User: The target is the bacterial UPF0102 protein ENK03_02225. Its site comprises beta strands with neighboring loops and helices.

Target: MNNKELAIFGEDTAAQVLTSNGYTIIERNYHSPYGEIDIICSRNGDLIFVEVKARRSHSFGEPLEAVTESKRQKIIKTAYHYLAKKDIEMPVRFDIITLDYNKISKDYSLRHIENAFLGEDY

Starting minibinder: DRERAAILEQLRAGGAFPLRLPDGSLFYVPRSLRAELAAARDPAAREAVYQRIIEVVLREYRNTEALR

Folding the sequences together gives this model.
């Protein structure tokens, strides 16, 4: 599985897990001048912006790179671009989903981190 | 340790998928390990699978703490 295939698999799997847990997928791969958001979904009156990180490993538990402050700011700006474009007023939440694909077992683990970071904070 | 005990308690309760981690995040165990657990008929076999699941969970939990 090459890197493009892994990213697609990770995003598809994250979407399936979210749907199975009562989330409604609104849009995927939203682009703005500031960056991209992998999944936009809703649940219980919240609008949730999800960053999906997928990797390959020989064993589960190898270190994952954190979402940098720069990346967080790009996600936040892109989310606000989406809100303005759609004229939406809802509480927002930023989540991270990580997927660790094991090359040997051809299986994966997934971790969903709700409220992984805060949006605009004054 | 406390993290191992908390995970083991969820596994022994028989319905903890996904697992709730100490930071509140949700962990989805690999499908093959869930299948092994479902197939384990005796207490010793189940406990062995629990230990394997815990190793995967703790490795992933430690790896993603920096994501917050």
């Amino acid at each position: 599985m090459n890197n493009k295939e892994l990213a697609i698999f990770g995003e598809d799997t994250a979407a399936q897990v979210l749907t199975s847990n009562g989330y409604t997928i609104i849009e995927r791969n939203y682009h703005s001048p500031y960056g991209e958001i992998d999944i936009i979904c809703s649940r219980n009156g919240d609008l949730i912006f999800v960053e999906v990180k997928a990797r390959r490993s020989h064993s589960f538990g190898e270190p994952l790179e954190a979402v940098t402050e720069s990346k967080r700011q790009k996600i936040i700006k892109t989310a606000y671009h989406y809100l303005a474009k759609k004229d939406i007023e809802m509480p927002v939440r930023f989540d991270i989903i990580t997927l660790d694909y094991n090359k040997i077992s051809k299986d994966y683990s997934l971790r969903h981190i709700e409220n992984a970071f805060l949006g605009e904070d004054y | 340790d406390r993290e191992r005990a908390a995970i083991l308690e969820q596994l022994r309760a028989g319905g903890a998928f996904p697992l709730r981690l100490p930071d509140g995040s949700l962990f989805y165990v690999p499908r093959s390990l869930r299948a092994e657990l479902a197939a384990a008929r005796d207490p010793a076999a189940r406990e062995a699978v629990y230990q394997r699941i815990i190793e995967v969970v703790l490795r992933e939990y430690r790896n993603t703490e920096a994501l917050r």

How should I read the comparisons?

Advisor: All structures and binding outcomes are computed, with no experiment behind them. Each variant is compared with the template, the best design so far. Substitutions are in the binder; residues with three-letter names are the target's unless marked as the binder's.

User: Is binding lower or higher after L26N, Y61E, R62F and L67Y? Binder Tyr61 contacts Arg111, and binder Leu67 rests against Lys53, Ala66, Thr98 and Ile113.

Advisor: Lower, by prediction. Binder Glu61 forms a salt bridge with Arg111 and binder Tyr67 reaches Val67 and Ile96, but binder Leu21 leaves Arg111. Lost packing may outweigh the additions.

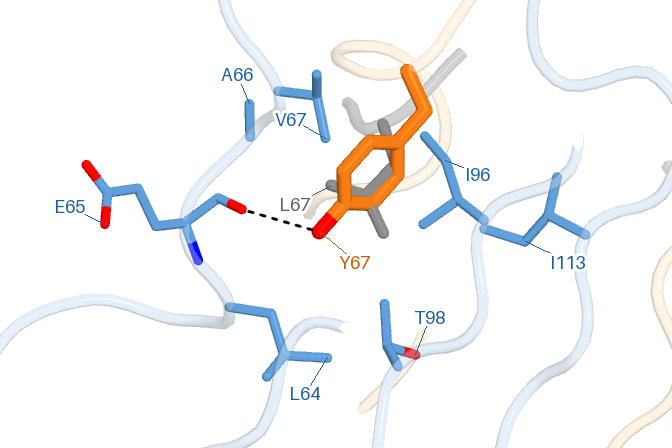
L67Y near Ala66, Val67 and Ile96, with the old side chain gray, the new one orange and target residues blue. Throughout, dashed lines are the polar contacts of just the one model drawn; the description keeps to bonds found in a majority of the models.

User: Should D23N, E60D, R62K and R68Y go into affinity maturation? Binder Asp23 pairs with Arg111, and binder Glu60 sits near the similarly charged Asp100.

Advisor: Optional; predicted binding seems unaffected, so the template stays. Arg111 now pairs with binder Asp60, possibly compensating for the lost salt bridge.

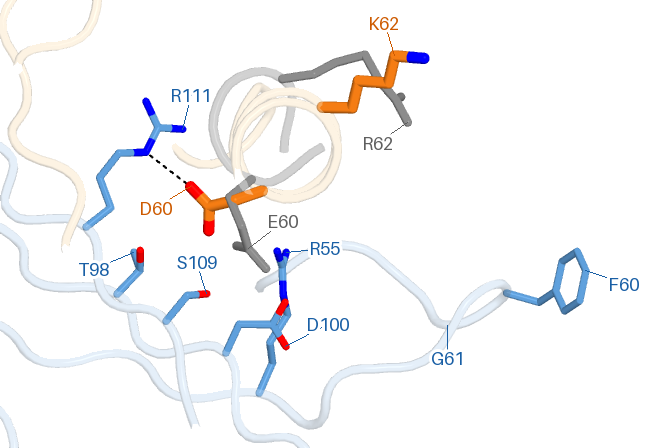
E60D and R62K near Asp100 and Arg111.

User: Would D23E, Y28R, R59L and N63L help or hurt? Binder Tyr28 lies against Val17 and Leu110, while binder Arg59 and Asn63 hydrogen-bond to the target's loop backbone.

Advisor: Hurt badly, in the prediction. No reliable complex emerges. Leucine side chains cannot make those hydrogen bonds, which may contribute.

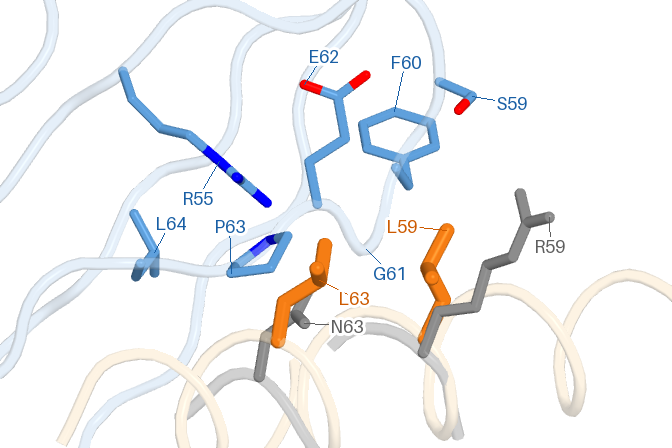
N63L and R59L, overlaid on the earlier pose, near Phe60, Gly61 and Glu62.

User: Would a variant with F27L, Y28W, R59N and L67M lose grip? In the binder's second strand, ring 27 touches Ser109 and tyrosine 28 hydrogen-bonds to Asn21.

Advisor: Yes, its predicted grip loosens sharply, leaving its placement uncertain. Tryptophan is bulkier and lacks tyrosine's hydroxyl, but its effect isn't isolated.

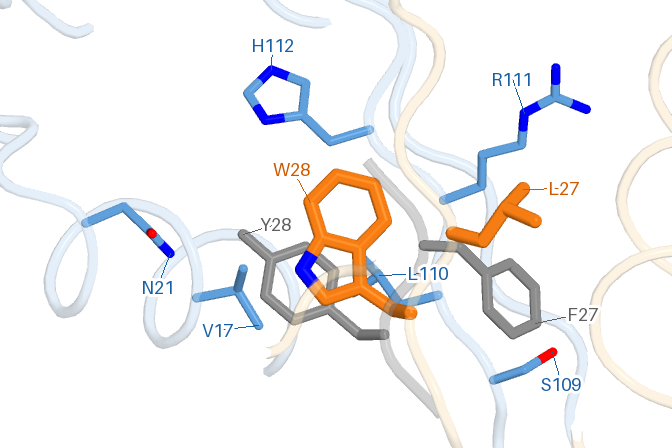
Y28W and F27L, overlaid on the earlier pose, near Val17, Asn21 and Ser109.

User: Is binding lower or higher after L21Q, L26Y and P30H? Binder Pro30, in a loop, nestles among Phe60, Asp107, Tyr108 and Ser109.

Advisor: Predicted to be much lower, without a dependable docking arrangement. Histidine may fit poorly where compact proline sits.

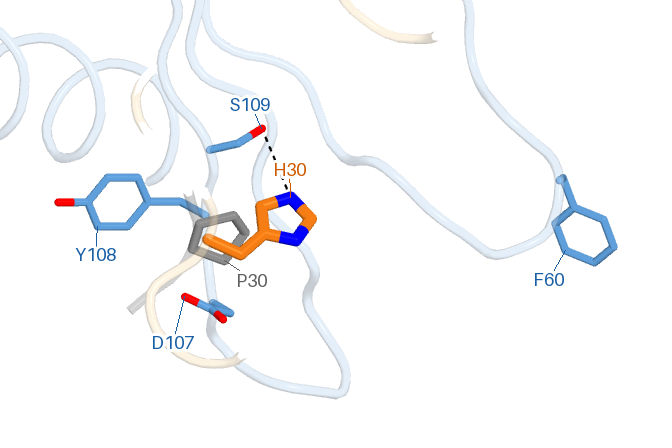
P30H among Phe60, Asp107, Tyr108 and Ser109.

User: Should G24F, E60Q and T64L go into maturation? Binder Gly24 grazes Glu114, and binder Thr64 hydrogen-bonds to Arg111.

Advisor: No; they seem to undermine predicted binding severely. No trustworthy structure shows why, though added bulk at binder positions 24 and 64 could interfere.

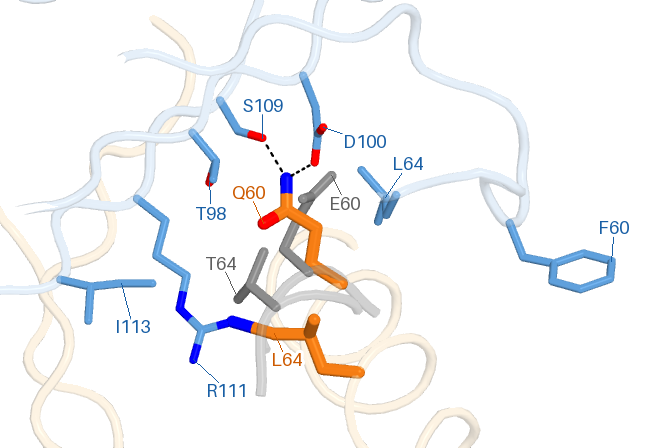
E60Q and T64L near Asp100, Arg111 and Leu64.

User: Would G24K, R62Y, N63V and A66Y help or hurt? Binder Asn63, in the third helix, hydrogen-bonds to the backbone of Gly61 and Glu62.

Advisor: Hurt, as modelled. Binder Val63 only brushes that loop, and binder Thr64 loses its bond to Arg111. The loop's backbone probably prefers a polar partner.

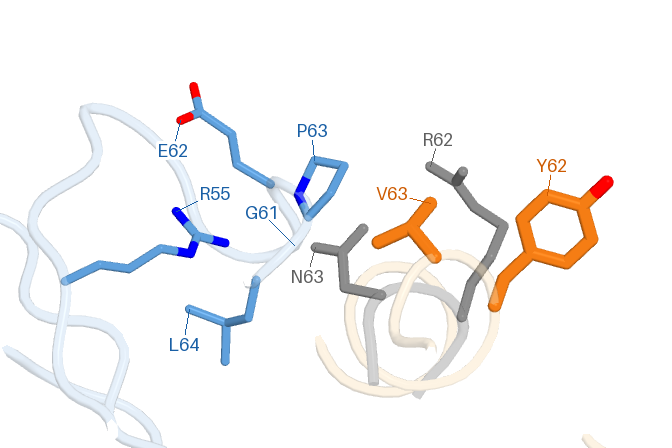
N63V and R62Y near Gly61, Glu62 and Pro63.

User: Would L21V, S25Y, S32N and E60A loosen the grip? Binder Leu21, Ser25 and Glu60 all contact Arg111.

Advisor: Yes, the computed grip loosens. Binder Tyr25 lies against Arg111, but that arginine loses its hydrogen bond there, its packing with binder position 21 and its salt bridge with binder Asp23. A new backbone bond to Glu114 apparently cannot compensate.

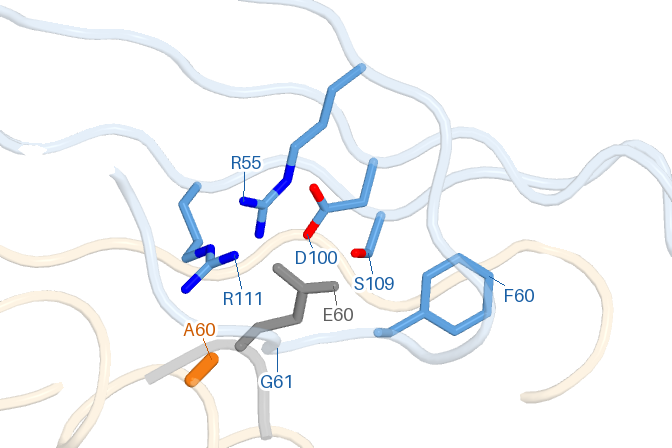
E60A near Asp100 and Arg111.

User: Is binding lower or higher after F27Y, R31A and E60D? Binder Phe27 touches Ser109, binder Arg31 bonds to Asp107 through its backbone, and binder Glu60 presses against Asp100.

Advisor: Higher, by prediction, and this variant becomes the template. Binder Tyr27 and Asp60 both hydrogen-bond to Ser109, while binder Ala31 keeps the backbone bond. The new bonds may help, although E60D also appears in an earlier neutral variant.

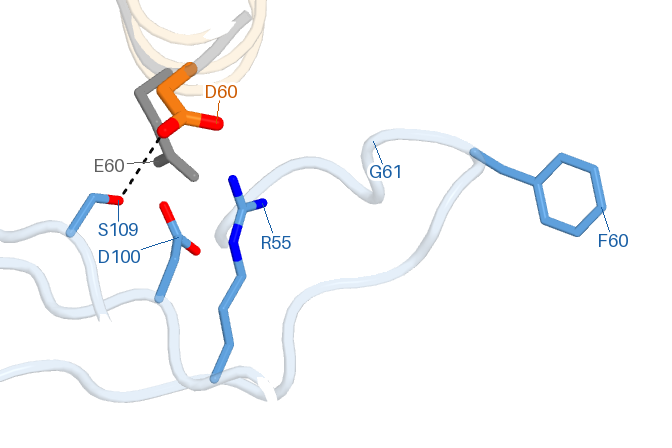
E60D near Asp100 and Ser109.

User: Should D23M, S32P and N63F go into maturation? Binder Ser32 holds Asp107 through backbone and side chain, and binder Asn63 touches Pro63.

Advisor: No; predicted binding falls steeply, with no convincing complex. Proline has neither a backbone NH nor a hydroxyl to offer Asp107, one plausible cause.

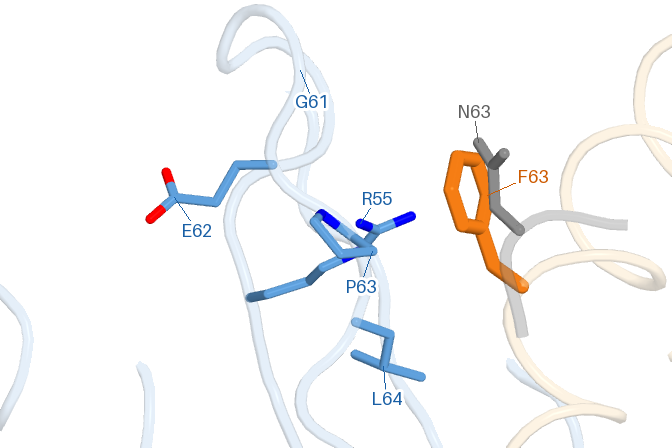
N63F near Gly61, Glu62 and Pro63.

User: Would Y27F, Y28E, N63D and T64S help or hurt? Binder Tyr28 covers Val17 and Leu110, and binder Tyr27 bonds to Ser109.

Advisor: They are expected to hurt greatly. Binder Glu28 keeps the same partners and binder Asp63 pairs with Arg55, but the Ser109 hydrogen bonds disappear. Placing a charge against nonpolar residues may be costly.

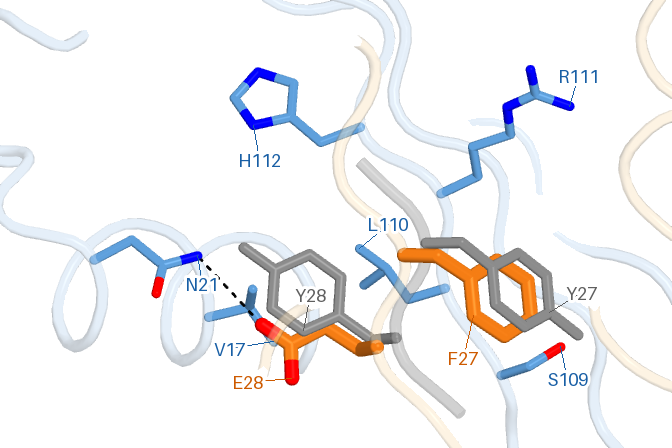
Y28E and Y27F near Val17, Ser109 and Leu110.

User: Would T64P, A66R and L67F loosen the grip? Binder Thr64 contacts Leu64 and Arg111; binder Leu67 touches Lys53, Leu64, Ala66 and Ile113.

Advisor: No, the modelled grip stays about the same, and the template stands. Binder Pro64 makes no lasting contact, while binder Phe67 moves onto Val67, Arg72 and Ile96, perhaps offsetting that loss.

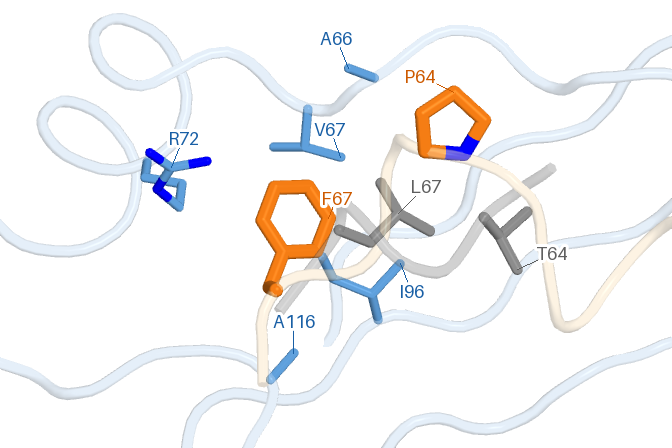
L67F and T64P near Val67, Arg72 and Ile96, with the old binder overlaid on the new pose.

User: Is binding lower or higher after R20Y, S32T and Y61R? Binder Arg20 pairs with Glu114, and binder Tyr61 leans on Arg111.

Advisor: Lower, as computed. Binder Thr32 still bonds to Asp107, but the Glu114 salt bridge goes and binder Arg61 puts positive charge beside Arg111. Poorer charge matching is the likely reason.

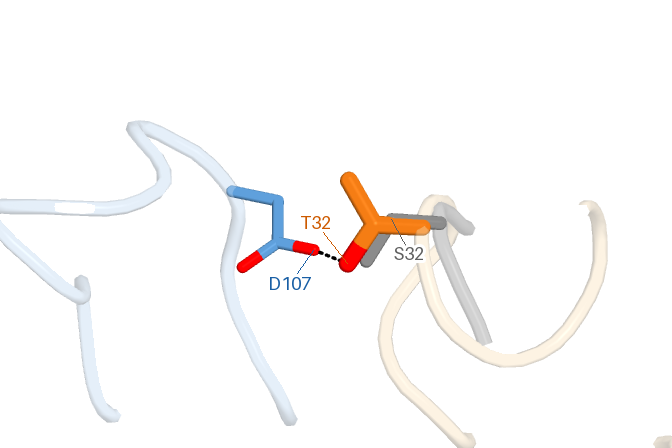
S32T beside Asp107.

User: Should L26A, D60E, E65D and R68A go into maturation? Binder Leu26 pairs backbones with His112, and binder Arg68 touches Ile113.

Advisor: Optional; predicted binding hardly moves, so they aren't kept. The backbone pairing survives, while the Ser109 hydrogen bonds and position 68's contact vanish, suggesting these are dispensable.

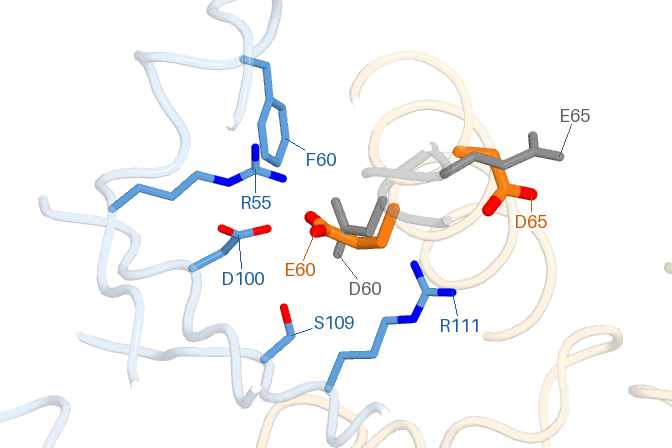
D60E and E65D near Asp100 and Ser109.

User: Would D23N, A31F and A66G help or hurt? Binder Asp23 pairs with Arg111, and binder Ala31 bonds to Asp107.

Advisor: Hurt considerably, by prediction. Binder Asn23 hydrogen-bonds to Arg111 and binder Phe31 keeps its backbone bond, though binder Tyr61 loses its packing against Arg111. These modest shifts don't explain so large a drop.

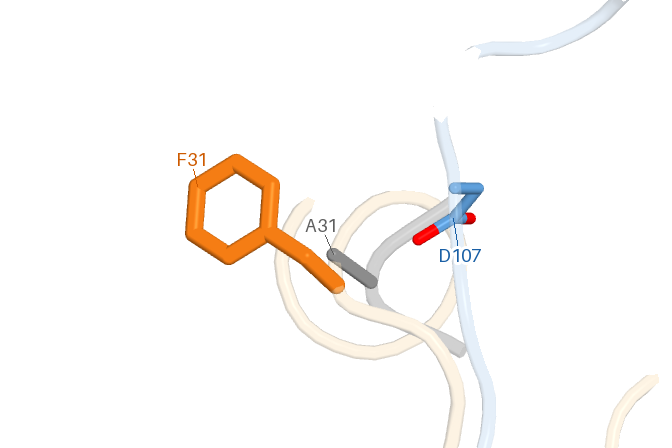
A31F beside Asp107.

User: Would A16P, E36A, V57A and A66G loosen the grip? Binder Ala66 skims the target's Ala66; the others have no stable target contact.

Advisor: No, the predicted grip tightens, making this the template. The new residues add no contacts, but binder Pro30 and Val56 settle against Phe60 and binder Ser25 against Arg111, while the Ser109 hydrogen bonds go. The benefit may be indirect, through the binder's shape or seating.

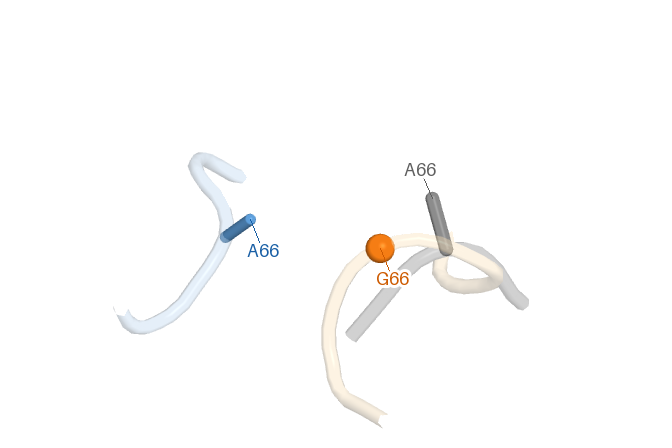
A66G beside the target's Ala66.

User: Is binding lower or higher after L21A, S25Q, S32A and R68K? Binder Leu21 and Ser25 contact Arg111, and binder Ser32 bonds to Asp107.

Advisor: Far lower, as predicted, and the binder cannot be placed reliably. Trimming the leucine and removing both hydroxyls may weaken two anchors together.

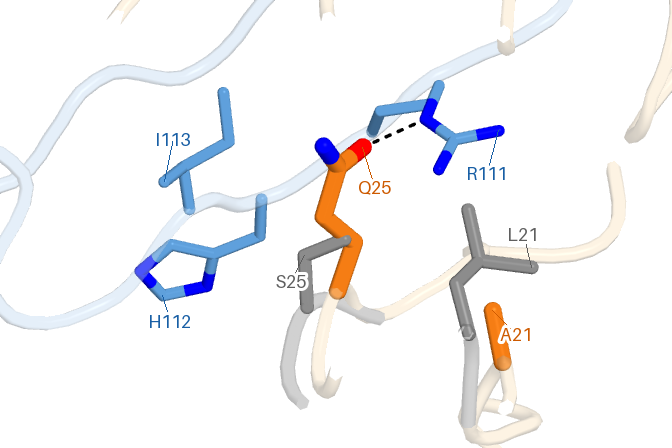
S25Q and L21A, overlaid on the earlier pose, near Arg111 and Ile113.

User: Should D23N, T64A and L67A go into maturation? Binder Asp23 and Thr64 hold Arg111, while binder Leu67 touches Lys53, Ala66 and Ile113.

Advisor: No; modelled binding suffers heavily. Binder Asn23 and Ala64 scarcely reach Arg111, and binder Ala67 retains only the target's Ala66. Since neutral variants include D23N or T64P, lost bulk at 67 or the combined losses may be responsible.

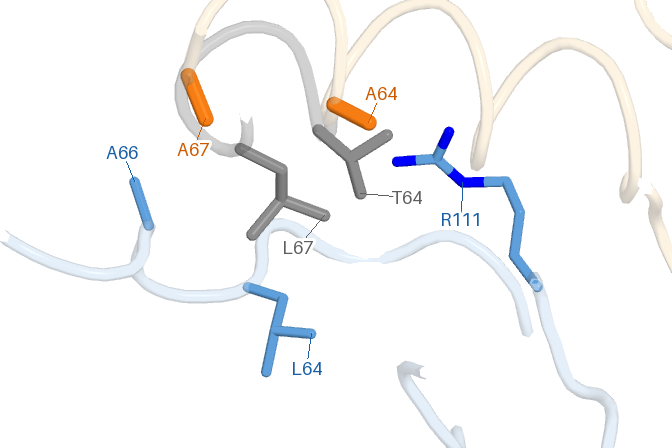
L67A and T64A near the target's Leu64, Ala66 and Arg111, with the old binder overlaid on the new pose.

User: Which design is best overall?

Advisor: The one carrying A16P, F27Y, R31A, E36A, V57A, E60D and A66G. Its predicted binding is far better than the starting design's, with a confidently modelled interface.

Final sequence: DRERAAILEQLRAGGPFPLRLPDGSLYYVPASLRAALAAARDPAAREAVYQRIIEVALRDYRNTEGLR

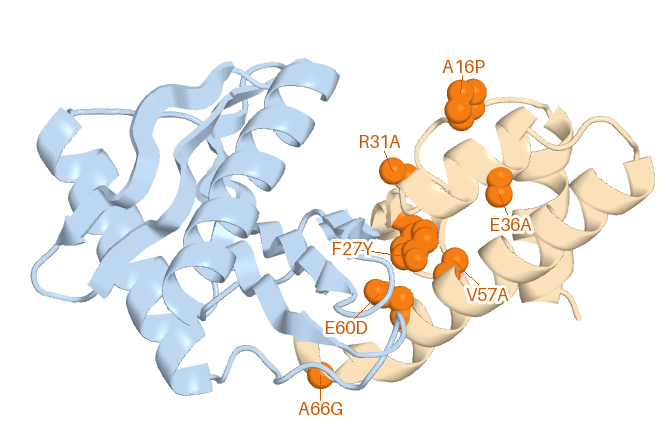
The final complex, with the target pale blue, the binder pale orange and side chains that differ from the start as orange spheres.

User: What does this target want from a binder?

Advisor: The predictions favor a strand whose positions 26 and 28 pair backbones with His112 and Leu110, with tyrosine at 28 covering Val17 and bonding to Asn21. They favor compact proline at binder position 30 against Phe60, then backbone bonds from 31 and 32 to Asp107, reinforced by serine's hydroxyl at 32.

Arg111 appears best surrounded by both packing and polar groups, from binder Leu21, Asp23, Ser25, Asp60 and Thr64. Binder Arg20 complements Glu114, binder Arg59 and Asn63 offer hydrogen bonds to the target's loop backbone, and binder position 67 suits a sizable hydrophobic side chain.

The predictions disfavor variants with charge at binder positions 28 or 61, nonpolar residues at 63, no hydroxyl at 32, or several losses around Arg111. Because the substitutions come in groups, each of these preferences remains an inference.